# A minibinder for a Streptomyces DUF6415 protein

On the chosen face of this DUF6415 family natural product biosynthesis protein from Streptomyces, nonpolar side chains lie among acidic and basic ones. A binder has to cover the nonpolar surface without stranding those charges away from water or a partner. All structures and binding effects described here were computed, and none was measured.

Target sequence: MIPQTSYERSPLPRTEILDTARRALDGDALSADEARELVRLLRVHVGLLVPRVEELARSLPAGEQGRCLALASVEEAQRKLRAGPTAGIGPERRVQQLARMCRALVFHEEELRRARTRTLST

Starting 65-residue minibinder: DIVKEMLKLIKKLMKPVKSRDGKSKPAKKFLKRMKKAVKKADKKGDDDELKEILKYLMIFAYVML

Backbone model:
Amino acid sequence: MIPQTSYERSPLPRTEILDTARRALDGDALSADEARELVRLLRVHVGLLVPRVEELARSLPAGEQGRCLALASVEEAQRKLRAGPTAGIGPERRVQQLARMCRALVFHEEELRRARTRTLST
Amino acid sequence: DIVKEMLKLIKKLMKPVKSRDGKSKPAKKFLKRMKKAVKKADKKGDDDELKEILKYLMIFAYVML
Repeated sequence: MIPQTSYERSPLPRTEILDTARRALDGDALSADEARELVRLLRVHVGLLVPRVEELARSLPAGEQGRCLALASVEEAQRKLRAGPTAGIGPERRVQQLARMCRALVFHEEELRRARTRTLST
Repeated sequence: DIVKEMLKLIKKLMKPVKSRDGKSKPAKKFLKRMKKAVKKADKKGDDDELKEILKYLMIFAYVML
């Protein structure tokens, strides 16, 4: 298990990010206040993950299959962050979109770190 | 027919990619790659590769929805 608080990077722990995303996706009945708070937290989490995933992806050869998907996810995450809270969808749907994005970005980070380790060892 | 369903999913996902951004080069490149990979894996009978492609397609769908 990779330490969550290496001195090279000390962002929010992966487990906390995934726990927030799981709670957001688990419940259907959020109050308006709960939804607004989850949107705020999830946007912070997405914003922290995006540069990490992009840096990892760009450190890999262009032929690496996971690279292209990760960059597509980064671009979509940036679009979702720019859309703002008044983009015509309700807060519950926005919570779900951002929670799914967090889960996807965590998956990309883990996959790309493994790929980078293989590339350096080869 | 899993291959048919995977190709339908790629076509369905390409629609928002083309309409939303017009310049979403990474997403378009990914879907074109997956379409080629599905056809190649199908021709070779490589079910493990098809499962890997499906995993990536499901993650992409999560991102787009």

The binder met the target through helix 2, the loop preceding it, and helix 3 with the C-terminus. Each trial mutated the baseline, the best design up to that point, and was compared with it. All mutations were in the binder.

## Helix 3 and its surroundings

Trial 1 introduced F60S/L65P. Binder F60 had packed against target L69, and the backbone of the terminal L65 had hydrogen-bonded to target Q97 and R100. A large loss was predicted, with no reliable binding arrangement. Serine probably left nonpolar surface uncovered, while proline may have distorted the terminus.

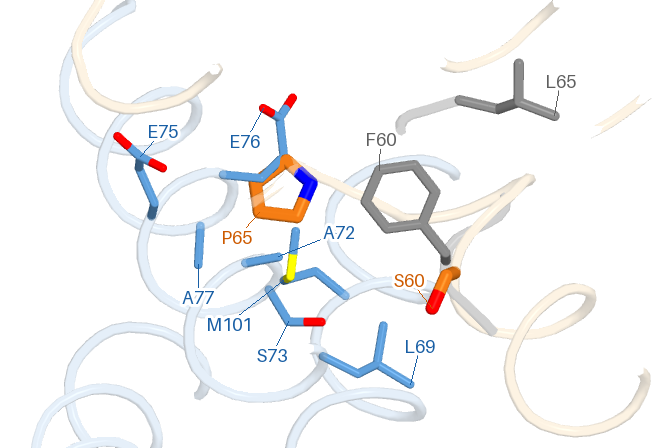
F60S/L65P overlaid on the earlier pose near target L69, A72 and M101, with old side chains gray, new ones orange and target residues blue. Throughout, dashed lines are the polar contacts of just the one model drawn; the description keeps to bonds found in a majority of the models.

In trial 2, I59E/V63I changed two aliphatic residues. I59 had touched target L69 and F107, while V63 lay against target S73, E76 and M101, its backbone hydrogen-bonded to K80. The pair was expected to hurt. I63 kept the valine's contacts, but E59 lost L69, and binder Y56 lost its hydrogen bond to target E111. A carboxylate likely suited this nonpolar patch poorly.

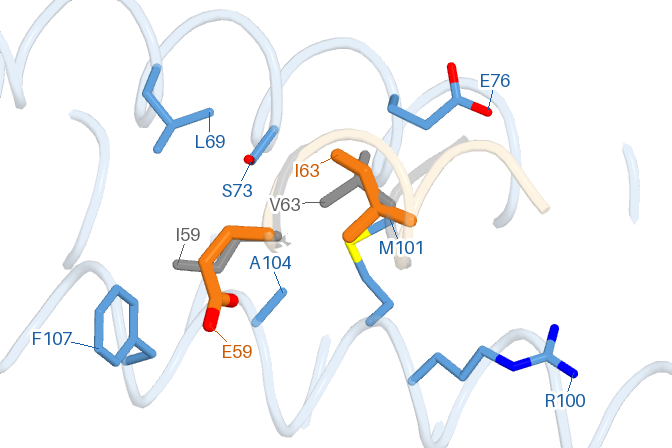
I59E/V63I beside target L69, S73, E76, M101 and F107.

Trial 3, D21W/V63L, altered the same valine and a loop aspartate that had no persistent target contact. It was predicted to impair binding severely, and the complex could not be modelled with confidence. Leucine may have fitted the valine's space badly, although the tryptophan could also have disturbed the loop.

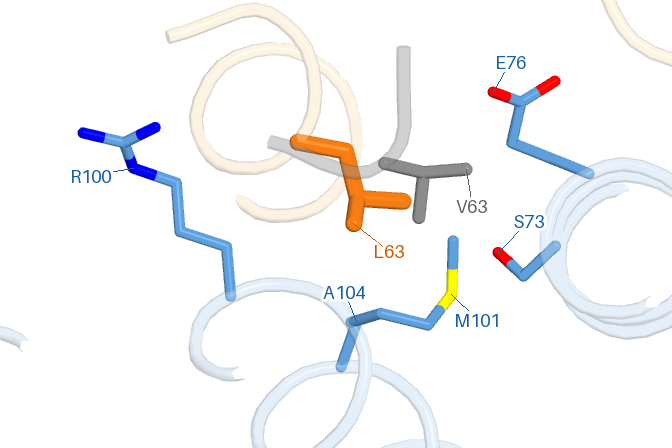
V63L among target S73, E76, R100, M101 and A104.

## Helix 2 and the adjoining face of helix 3

Trial 4 made M34L/E49P, in helices 2 and 3 respectively, where both original residues only grazed target Q65. The mutations were predicted to be harmful. Neither replacement held a target contact, and binder Y56 exchanged target G66 and E111 for F107. Proline, which lacks a backbone NH, may have unsettled helix 3.

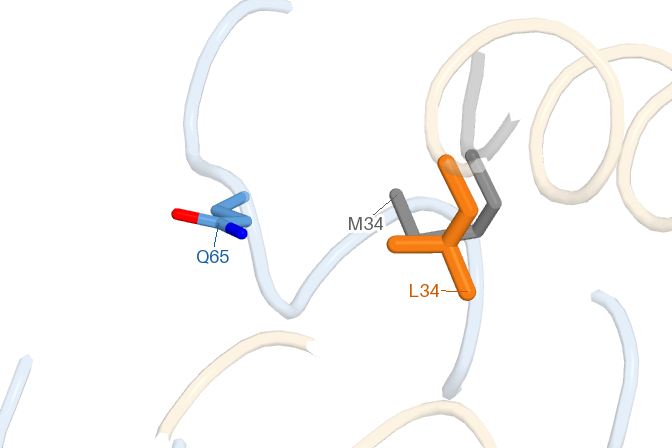
M34L near target Q65.

Trial 5 enlarged two side chains with A27F/F30Y. A27 had lightly touched target A72 and E75, and F30 had rested on target L69. The outcome was a predicted loss. F27 packed on A72, Y30 retained L69, and helix 3 gained some packing, but binder P26 lost target A72 and E75, and binder K29 lost target C68. The added bulk may have displaced helix 2.

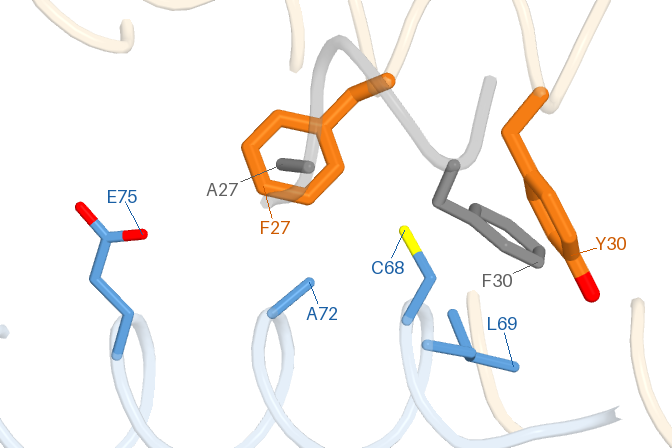
A27F/F30Y facing target C68, L69, A72 and E75.

Trial 6 replaced two helix 3 tyrosines through Y56N/Y62D. Y56 had contacted target Q65, G66, L69 and E111, hydrogen-bonding to the last, and Y62 had leaned on target R100. The combination was predicted to improve binding and became the baseline. N56 touched only L69, whereas D62 kept R100 and added a salt bridge to target R103. Binder E52 also no longer lay close to the like-charged target E111. Better charge matching plausibly outweighed the lost packing, though neither mutation was tested alone.

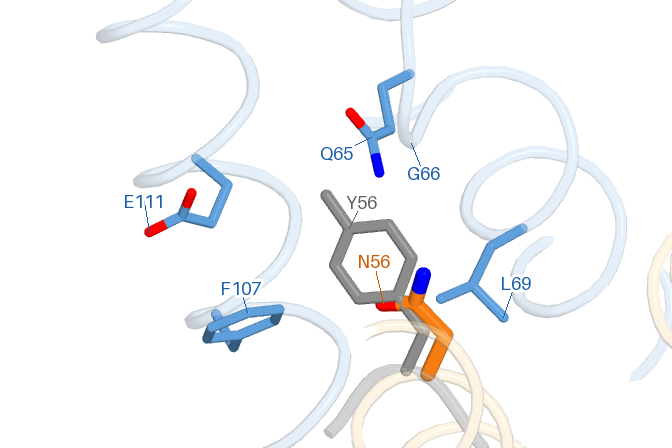
Y56N beside target Q65, G66, L69, F107 and E111.

## The loop and the C-terminal helix

Trial 7 combined R20K/F60S. Loop residue R20 had formed a salt bridge with target E76 and packed against target R79 despite their shared charge, while F60 now covered target L69 and A72. A heavy loss was predicted, and no dependable pose emerged. Removing the ring was a likely cause, but lysine may have contributed.

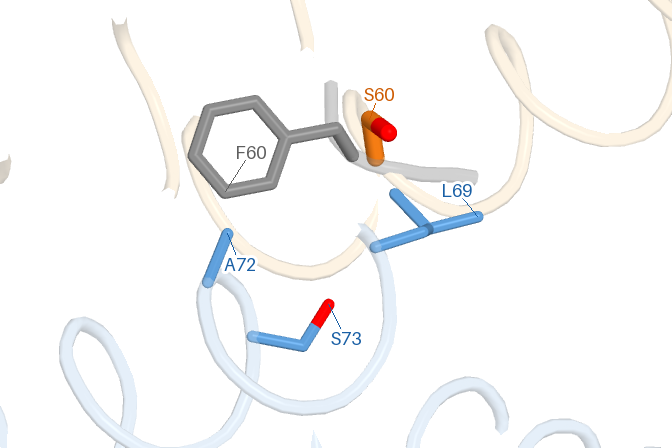
F60S near target L69, A72 and S73.

In trial 8, R20K/S24L again replaced the arginine paired with target E76, together with a serine that now only brushed target E75. This was expected to hurt considerably. K20 kept the salt bridge but not the packing on target R79, L24 lay against E75, and binder E52 again approached target E111. Lysine may have been a poor substitute for the flat guanidinium group, and leucine offered the nearby acid no polar partner.

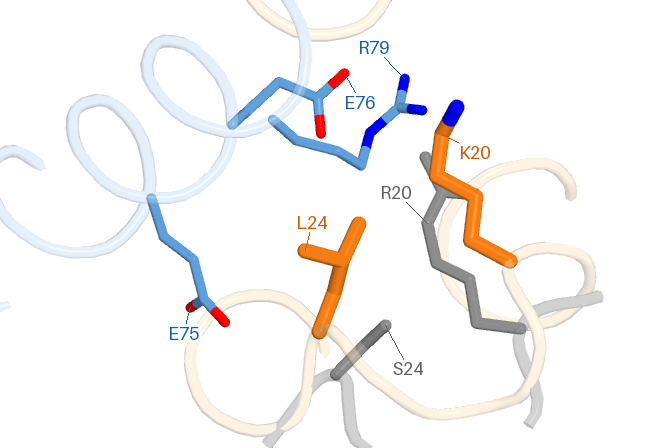
R20K/S24L near target E75, E76 and R79, with the old binder overlaid on the new pose.

Trial 9 tested R20M/F60W, at the positions facing target E76 and R79 and target L69 and A72, respectively. The pair was predicted to be very harmful, leaving the binder's placement uncertain. Methionine could not form a salt bridge, and the indole may have been too broad for the phenylalanine's place.

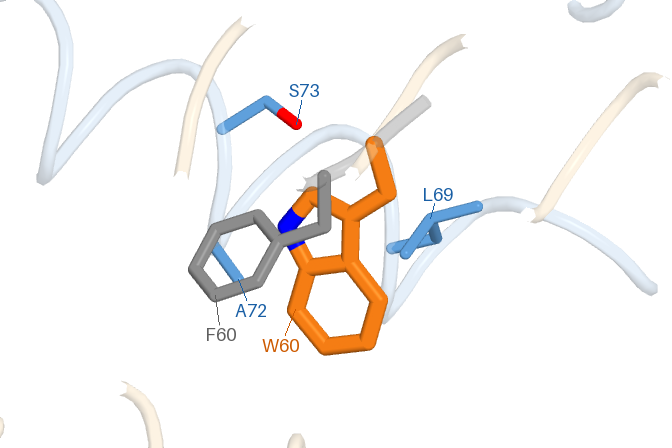
F60W beside target L69, A72 and S73.

Trial 10, R20S/M64E, changed two neighbours of target E76: the arginine that paired with it and the methionine that packed against it. Binding was predicted to be greatly impaired, and no trustworthy complex was obtained. Removing a positive charge while adding a negative one probably made E76 hard to accommodate.

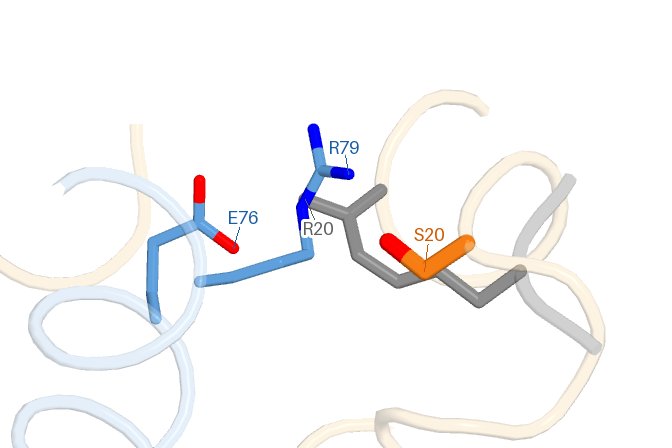
R20S overlaid on the earlier pose, next to target E76 and R79.

Trial 11 introduced S24N/V63N. S24 had made marginal contact with target E75, and V63 had packed against target S73, E76 and M101. The substitutions were expected to hurt. N24 touched E75 and hydrogen-bonded to the backbone of target A72, while N63 hydrogen-bonded to target S73 and H108. These bonds apparently did not repay the loss of the valine's packing and its backbone bond to target K80.

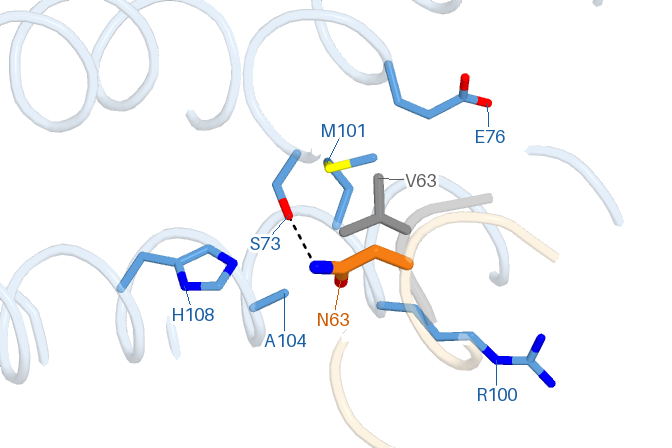
V63N among target S73, E76, M101 and H108.

In trial 12, K23P/P26A added a proline to the loop and removed one from helix 2. K23 had scarcely reached target E75, whereas P26 had packed on target L71 and A72. A loss was predicted. P23 skimmed target E76 and R79, and A26 touched A72 and E75. Binder G22 and S24 gained contacts with R79, but R20 lost both R79 and its salt bridge to E76, suggesting an unfavorable rearrangement of the loop.

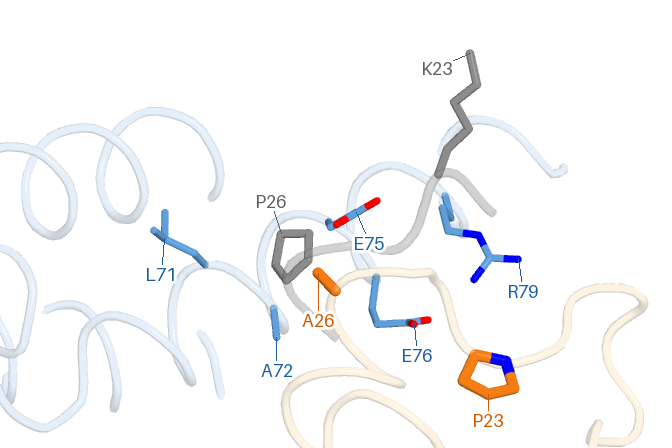
K23P/P26A near target L71, A72, E75, E76 and R79.

Trial 13 made F60V/D62W, replacing the ring over target L69 and A72 and the aspartate that contacted target R100 and R103. It produced a large predicted loss. V60 hardly reached L69. W62 packed on R100 and bonded to it through the backbone, but the R103 salt bridge disappeared, as did the bond from binder L65 to R100. Nonpolar coverage and charge pairing probably both suffered.

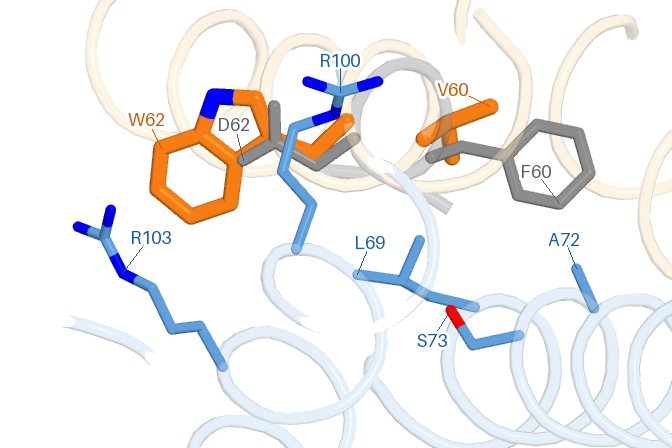
F60V/D62W facing target L69, A72, R100 and R103.

Trial 14, K23Y/S24D, changed two loop residues that were in slight contact with target E75. It was predicted to impair binding. Y23 found no lasting partner, and D24 formed a salt bridge with target R79 but sat close to E75. Repulsion between the two acids may have outweighed the new pairing.

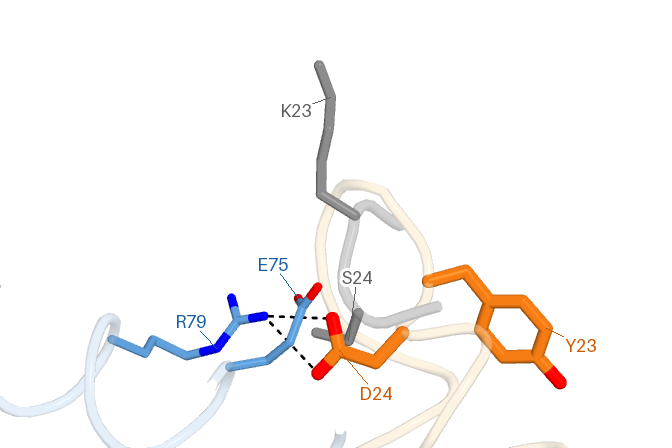
K23Y/S24D near target E75 and R79.

Trial 15 introduced G22E/N56Y. G22 had no persistent target contact, and N56 had touched only target L69. The mutations were predicted to be helpful, and both entered the baseline. E22 formed a salt bridge with target R82, the restored Y56 packed on L69 and target F107, and binder S24 hydrogen-bonded to target E75. Either the new ion pair or the wider nonpolar coverage could explain the result. The return of tyrosine also suggested that asparagine had not driven the predicted gain in trial 6.

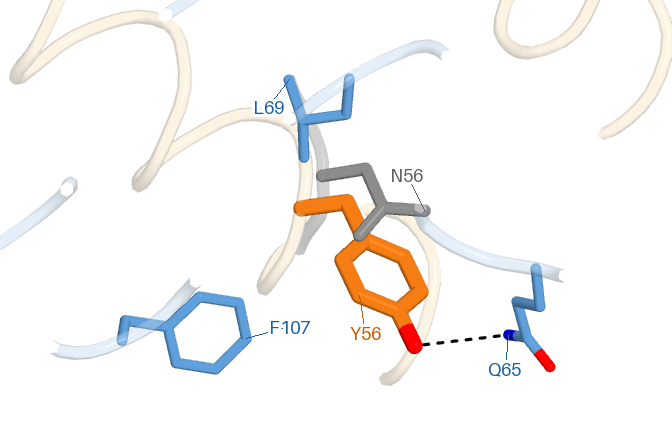
N56Y beside target Q65, L69 and F107.

In trial 16, R20W/M64N replaced the arginine contacting target E76 and R79 and the methionine lying on E76. The pair was expected to hurt badly. W20 held no steady contact, and N64 only grazed E76. The links from binder E22 to target R82 and from binder S24 to target E75 also vanished, consistent with R20 helping to position the whole loop.

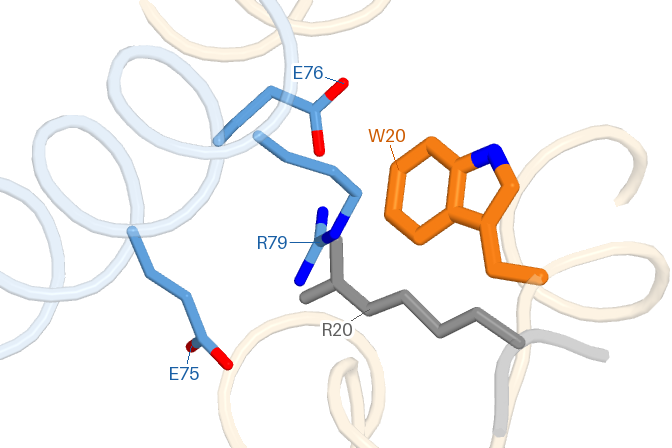
R20W near target E75, E76 and R79.

## The rim of helix 2 and the end of helix 3

Trial 17 tested R33Q/F60Y. R33 had only just touched target C68, while F60 had packed on target L69 and A72. The changes were predicted to be harmless but brought no clear benefit, so the baseline stayed. Q33 made no stable contact, and Y60 kept both of the phenylalanine's partners. A six-membered aromatic ring seemed to fit here with or without a hydroxyl.

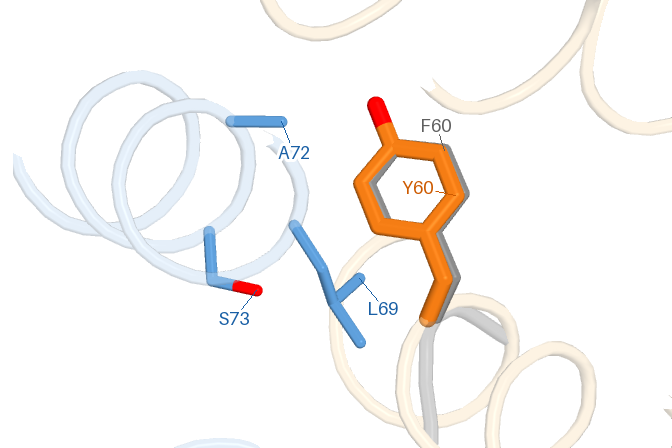
F60Y against target L69, A72 and S73.

Trial 18, R33E/L65S, altered the same peripheral arginine and the terminal leucine, whose backbone had bonded to target R100. It gave a predicted gain and was adopted as the baseline. E33 still barely reached target C68, and S65 hydrogen-bonded to R100. Binder E22 added a salt bridge to target R79, Y56 regained target E111, and I59 regained target L69, although I59 lost target A104 and F60 lost target A72. A small polar terminus may have suited the arginine better than leucine did. The contacts of E33 explained little.

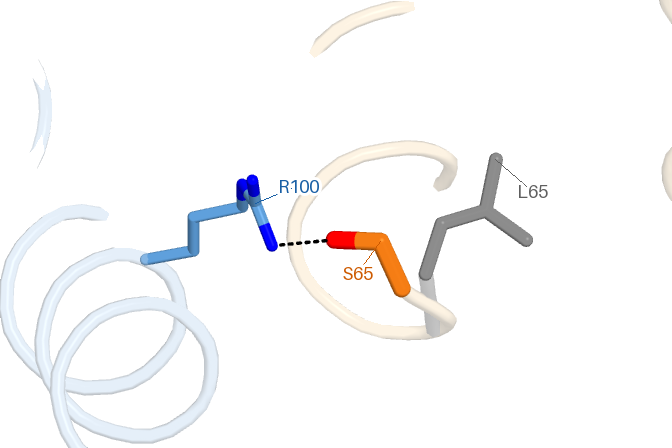
L65S next to target R100.

Trial 19 placed two acids in helix 3 with I59D/M64E. I59 had packed on target L69 and F107, and M64 on target E76. The pair was predicted to be strongly harmful, and no credible pose was found. Aspartate would have put a charge on the nonpolar patch, and glutamate would probably have repelled E76.

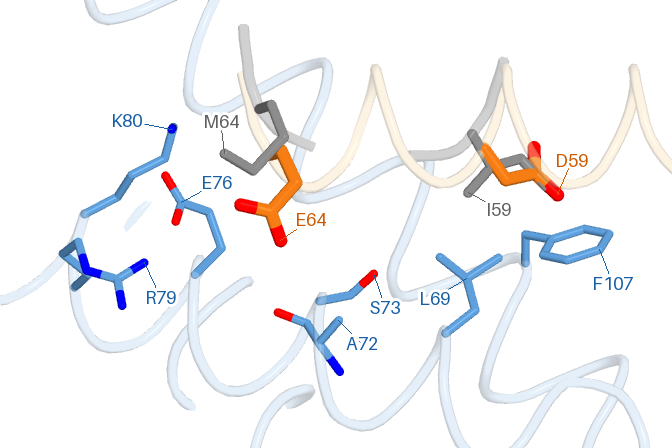
I59D/M64E overlaid on the earlier pose, near target L69, E76, K80 and F107.

## The interface as a whole

The best design came from trial 18 and carried G22E/R33E/Y62D/L65S, with position 56 back to its original tyrosine. Its interface was modelled with confidence, and it represented a large predicted gain over the start.

Final sequence: DIVKEMLKLIKKLMKPVKSRDEKSKPAKKFLKEMKKAVKKADKKGDDDELKEILKYLMIFADVMS

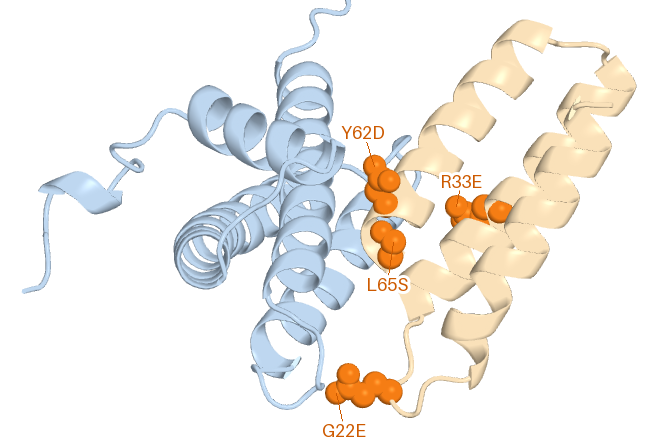
The final complex, with the target pale blue, the binder pale orange and side chains that differ from the start shown as orange spheres.

Because mutations were made in pairs, preferences at single positions remained inferences. The predictions favored nonpolar coverage of target L69 and F107 by binder F30, Y56, I59 and F60, with P26 against target L71 and A72. Position 60 appeared to need phenylalanine or tyrosine, position 63 a compact valine against target S73, E76 and M101, and position 64 an uncharged, methionine-like chain over E76.

Around this core, the predictions favored matched polar partners: binder R20 for target E76, a small hydroxyl at 24 for target E75, an acid at 22 for target R79 and R82, an acid at 62 for target R103, and serine at 65 for target R100. They disfavored designs that replaced R20, even with lysine, put acids at 24, 59 or 64, added bulk at 27 and 30, introduced proline at 23, 49 or 65, or traded core packing for hydrogen bonds.